Q: The target is an SRPBCC domain-containing protein from Saccharomycetales.

Target sequence: MPLISETIEIDCDVQKVRKTFQNFINYSSWTAFIQTIEVTTPGKTQDTVSVGDELKVKVCLPKSKKESIFTPTVLENSESCFKWCGTLLSNYIFSGEHSFTFKQLENGSTEVIQSENFTGMLSSPIFMLIGEDTKEGFKLFNAALKQESEKKD

Starting minibinder sequence: SEEERRLREQMRQLRELRAQAREMRRSGSKDKARALRILRSTLEVAAEFAGSLNEDDIQWILDNAAGIKDMKKLLDLTLSFIDETEKAIEAA

A: Every structure and outcome here is a prediction, and none comes from measurement.

Q: What does the replacement L77->V do, in helix 4 of the binder?

A: This variant outperforms the starting design in silico and becomes the baseline. L77 lies against the target's P125, M128 and L129, whereas the shorter valine keeps only M128. Elsewhere, binder F49 gains target M121, while binder A50 and L53 lose target Y92 and I93, respectively. A compact side chain may let the helix settle more comfortably, though the contacts alone do not establish that.

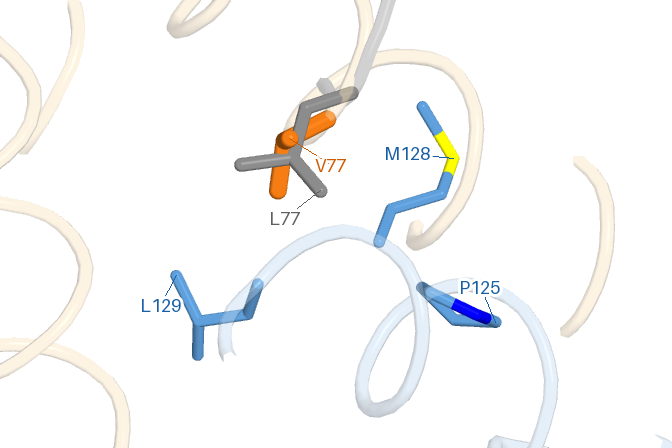
L77->V beside target P125, M128 and L129, with the old side chain in gray, the new one in orange and target residues in blue. Dashes in these pictures mark polar contacts in a single prediction; a bond that most other predictions lack is treated as absent in the text.

Q: With V77 in place, what about N64->I in helix 3?

A: Predicted binding is essentially unchanged, so N64 stays. The asparagine already rests on target L129 and I130. Isoleucine keeps both and also reaches target K66, while binder W60 picks up target S68. Making this position more hydrophobic adds contact without an evident benefit.

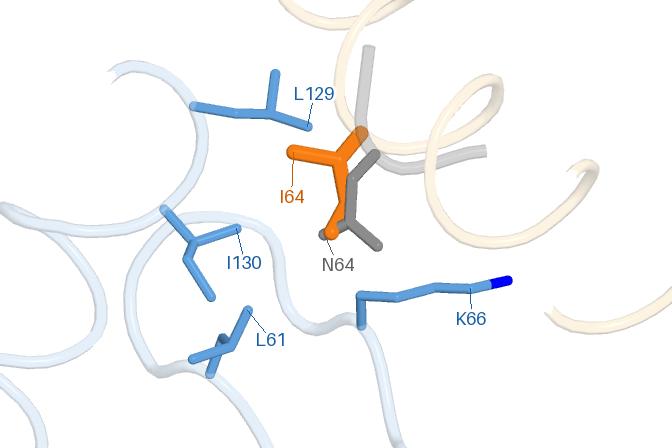
N64->I with target L61, K66, L129 and I130.

Q: How does I61->L fare, in the same helix?

A: It is predicted to be harmless, but offers no advantage and is not kept. Binder I61 only grazes target L129, while leucine, which branches farther from the backbone, meets L88, I126 and L129. Other contacts appear too, including a hydrogen bond from binder S52 to the backbone of target L89. Why the fuller interface brings no gain is unclear.

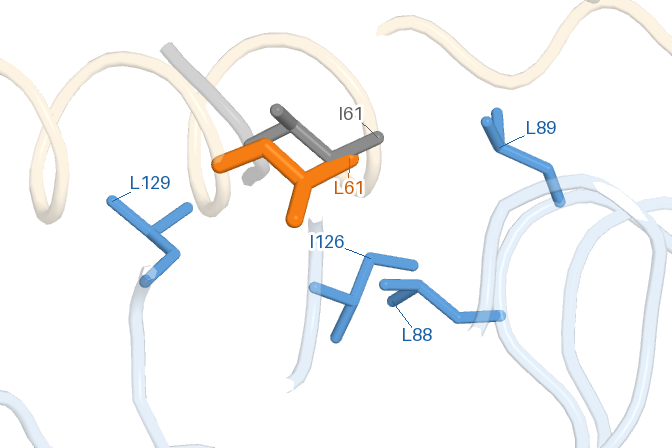
I61->L with target L88, L89, I126 and L129.

Q: And T85->Y, in helix 4?

A: The variant performs about like the baseline in silico, and T85 remains. Threonine touches target M121, and the larger tyrosine extends to L122 as well. Binder S52 and V77 gain contact with target I93 and L129, but binder F49 and S80 lose target M121 and M128. These shifts may roughly cancel.

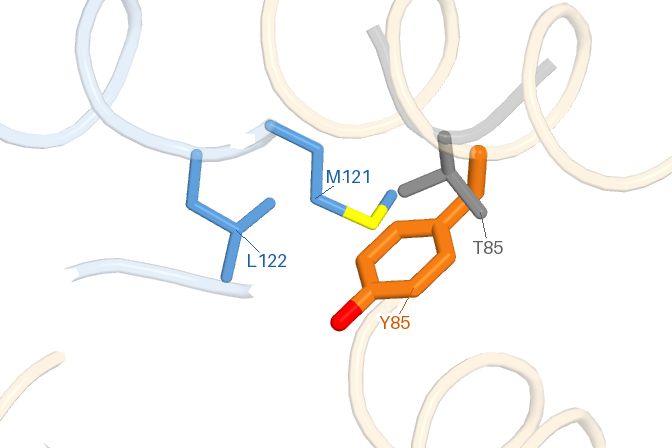
T85->Y alongside target M121 and L122.

Q: What happens with F81->A, one turn earlier in that helix?

A: Predicted binding is reduced, and the baseline keeps F81. The phenyl ring spans target L122, P125 and I126, while alanine reaches only P125. The binder's nearby S80 and E84 also lose their contacts with target M128 and P125. Some packing appears elsewhere, but it probably cannot make up for uncovering this hydrophobic patch.

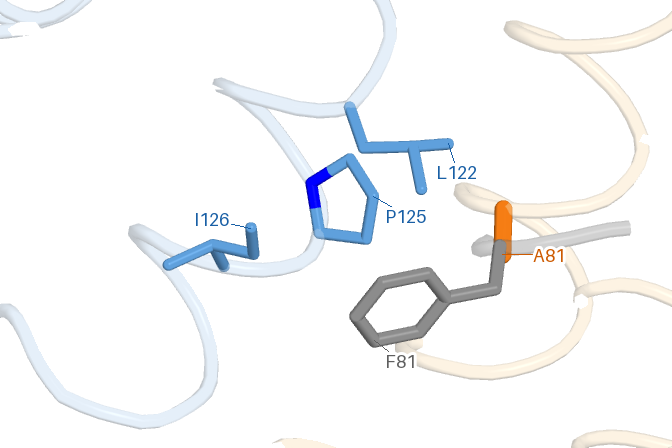
F81->A with target L122, P125 and I126.

Q: What is the prediction for V77->G?

A: It is computed to be strongly unfavorable, so V77 stays. Valine sits against target M128, whereas glycine hardly reaches M128 or P125. Target L129 trades its contact with binder N64 for binder A65 and I68, and binder F49 leaves target M121. Glycine has no side chain to bury and tends to destabilize helices, and either could contribute to so large a loss.

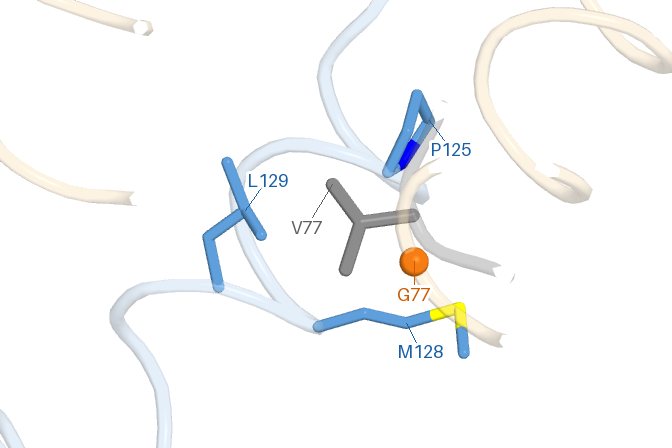
V77->G near target P125, M128 and L129.

Q: How about E84->Q, also in helix 4?

A: This replacement is computed to be neutral, and E84 is retained. Glutamine leans on target P125 just as glutamate does, and no other contacts change. The side chains are similar in shape, so the negative charge itself appears dispensable in this baseline.

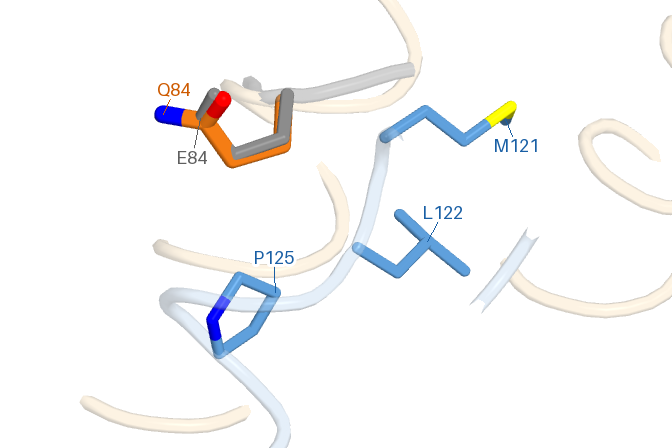
E84->Q with target M121, L122 and P125.

Q: What does V77->A do?

A: Predicted binding stays about the same, and the baseline keeps valine. Alanine preserves the contact with target M128. Among other shifts, binder W60 and I61 gain target I126, while binder F49 and N64 lose target M121 and L129. Taken with leucine and glycine, this suggests that position 77 needs a side chain, but that a small nonpolar one is enough.

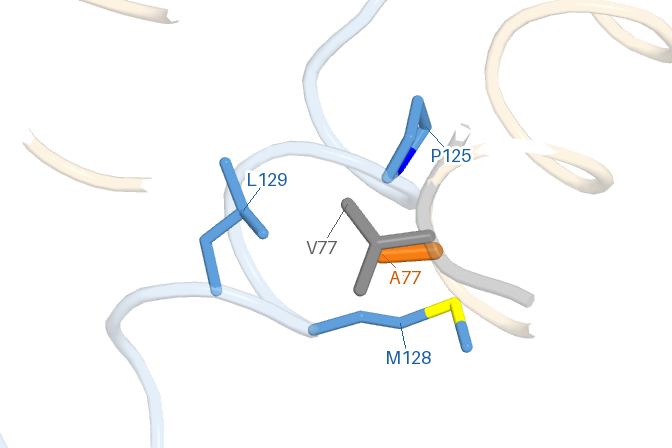
V77->A beside target P125, M128 and L129.

Q: And F81->W?

A: It underperforms the baseline in silico by a wide margin and is dropped. Tryptophan meets the same target residues as phenylalanine: L122, P125 and I126. Binder L53 gains target I93 and binder F49 loses target M121, which hardly explains a loss this large. Since alanine is also unfavorable, a reasonable inference is that the patch suits the size and shape of a phenyl ring, with the larger indole fitting poorly.

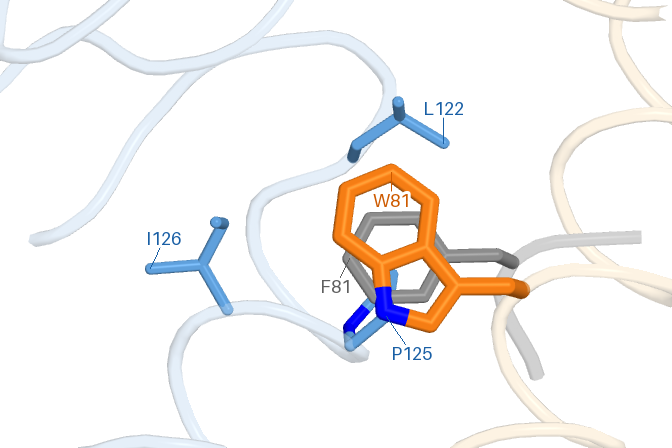
F81->W with target L122, P125 and I126.

Q: In helix 2 of the binder, what comes of F49->N?

A: The replacement is predicted to be harmful, so F49 stays. Phenylalanine rests against target M121, while asparagine makes no lasting contact with the target. Aromatic rings pair well with methionine's flexible, sulfur-containing side chain, and a short polar amide probably lacks both the reach and the nonpolar surface.

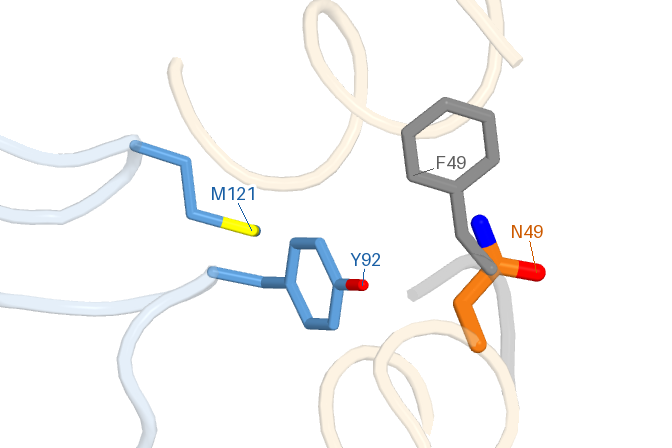
F49->N near target Y92 and M121.

Q: What about A65->M, in helix 3?

A: This variant underperforms in silico and is not carried forward. Alanine only brushes target L129, whereas methionine packs against it. Binder I68 also gains that leucine, and binder L53 gains target I93. The added contacts do not account for the result, although confining a long, flexible side chain could carry a cost.

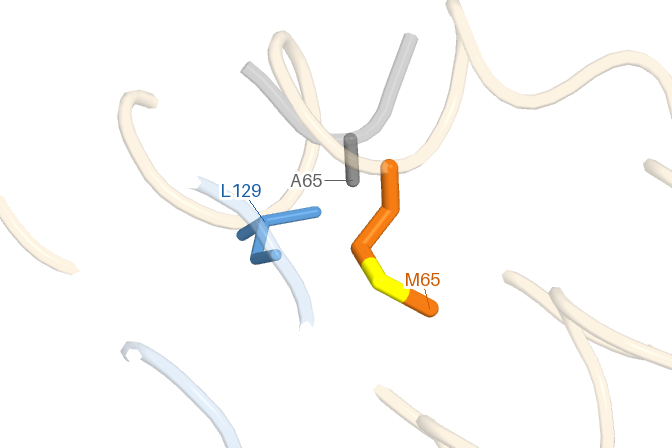
A65->M next to target L129.

Q: How does G67->D fare, farther along helix 3?

A: Predicted binding is improved, and D67 joins V77 in the baseline. Glycine has no consistent contact with the target, but aspartate forms a salt bridge with target K66. Binder S52 also gains a hydrogen bond to the backbone of target N91, and binder L53 and V77 pick up target I93 and L129. The charge pairing is a plausible cause, though removing a glycine from a helix may also help.

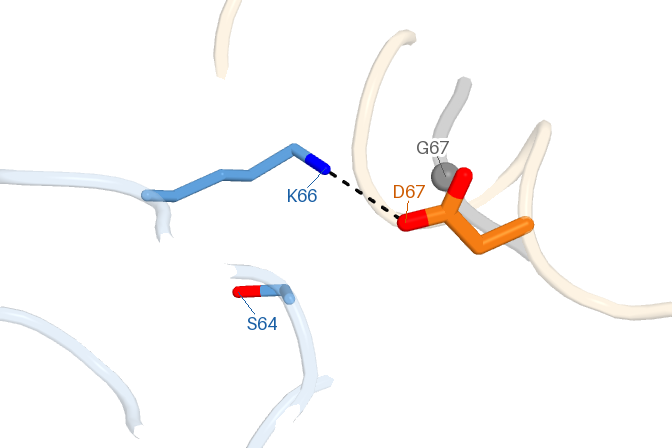
G67->D with target S64 and K66.

Q: What does F81->A do with D67 present?

A: It is again computed to be unfavorable, and F81 is kept. In this baseline the ring covers target L129 along with L122, P125 and I126, and alanine retains only P125. Contacts around the target's L89 to I93 stretch also rearrange, with binder D57 losing its hydrogen bond to the backbone of target S90. A loss in both settings supports the idea that the ring is an anchor.

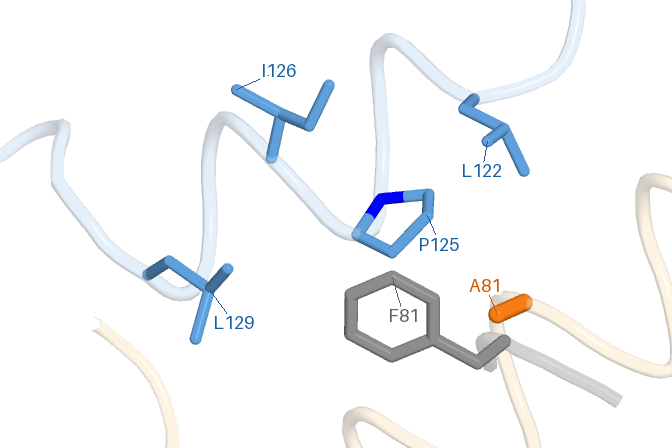
F81->A with target L122, P125, I126 and L129.

Q: And E84->A?

A: Predicted binding is reduced, so the baseline stands. Alanine still touches target P125, as glutamate does. Farther away, binder S52 loses its hydrogen bond to the backbone of target N91, and binder W60 comes off target L89. Given the earlier tolerance of glutamine, side-chain shape may matter more than negative charge, but the local contacts do not show why.

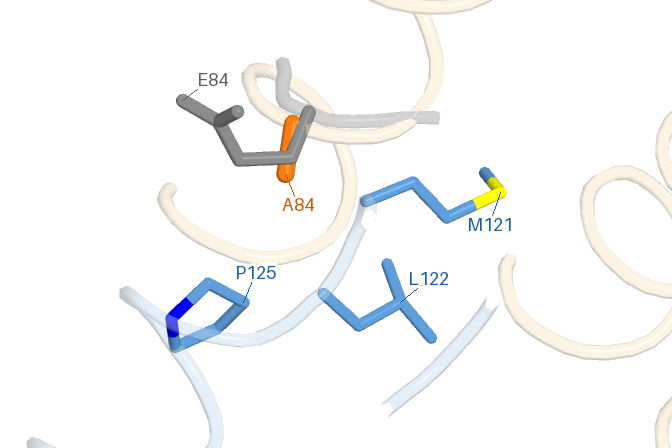
E84->A beside target M121, L122 and P125.

Q: What about E84->K?

A: Lysine is predicted to be harmful too, and E84 remains. Contact with target P125 persists, but binder F49 loses target M121, and binder S52 and D57 lose hydrogen bonds to the backbones of target N91 and S90. Length alone seems insufficient. The position may prefer the shape and polar end that glutamate and glutamine share, and a positive charge may be unwelcome.

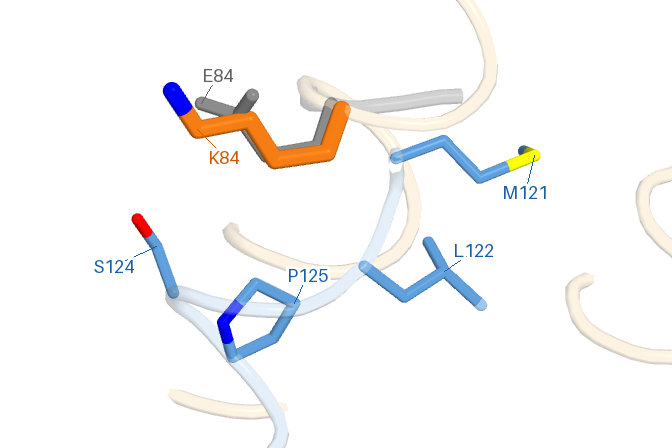
E84->K with target M121, L122, S124 and P125.

Q: What is the outcome for N64->H, in helix 3?

A: It comes out level with the baseline in silico and is not adopted. Asparagine here contacts target K66 and L129. Histidine adds I130, while binder D57 loses its hydrogen bond to the backbone of target S90. As with isoleucine, the position seems to accept different chemistry without rewarding it.

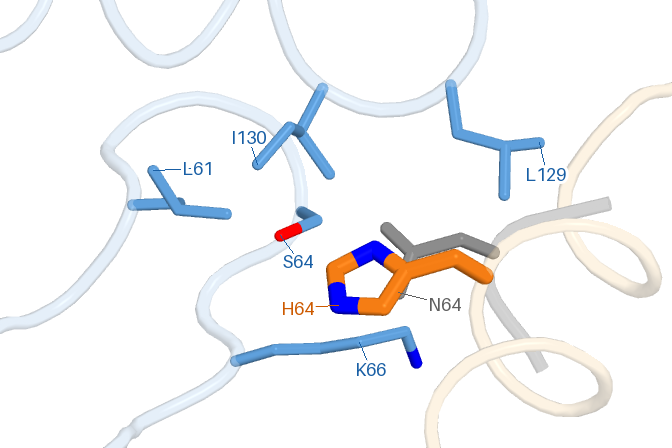
N64->H among target L61, S64, K66, L129 and I130.

Q: And A46->S, in helix 2?

A: The replacement is computed to be unfavorable, and A46 stays. Both side chains only skim target M121 and L122, but with serine, binder F49 loses target M121 and binder S52 loses its bond to the backbone of target N91. A hydroxyl may be poorly accommodated in these nonpolar surroundings, though such faint contact leaves the cause uncertain.

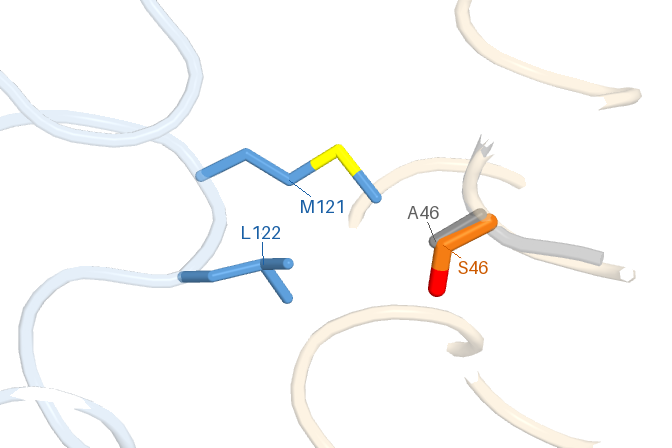
A46->S near target M121 and L122.

Q: Which design is best overall?

A: The one carrying L77->V and G67->D. It outperforms the starting design in silico, and its interface is predicted with confidence.

Final sequence: SEEERRLREQMRQLRELRAQAREMRRSGSKDKARALRILRSTLEVAAEFAGSLNEDDIQWILDNAADIKDMKKLLDVTLSFIDETEKAIEAA

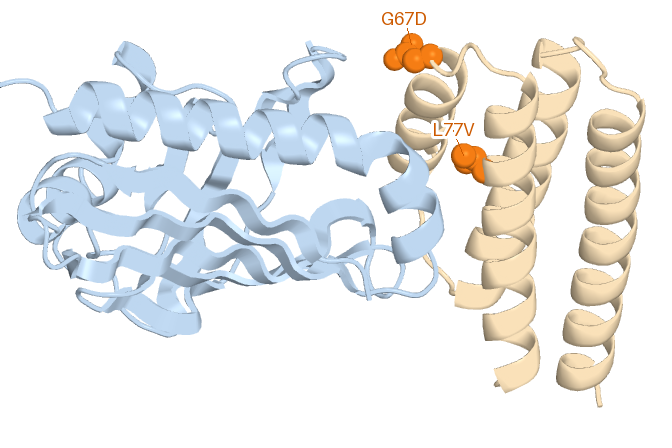
The whole final complex, with the target in pale blue, the binder in pale orange and side chains that differ from the start as orange spheres.

Q: What does this target want from a binder?

A: The predictions favor well-fitted nonpolar side chains against the target's hydrophobic stretch from M121 to I130. On the binder, that means phenylalanine at 81 over target L122, P125, I126 and L129, valine or alanine at 77 against target M128, and phenylalanine at 49 against target M121. They also favor aspartate at binder position 67, opposite target K66, and glutamate at 84, where glutamine appears to serve as well.

In the modelled complex, binder W60 bridges target L89, I126 and I130, while binder S52, L53, N54 and D57 form hydrogen bonds with target S90 or N91. No variant replaces these residues, so their importance is inferred from the structure alone. Binder positions 61, 64 and 85 tolerate the alternatives considered, without gain.

The predictions argue against glycine at 77 and tryptophan at 81 most strongly, and also against alanine at 81, asparagine at 49, serine at 46, methionine at 65, and alanine or lysine at 84. On this surface, they favor a side chain of suitable size and chemistry over one that simply touches more of the target.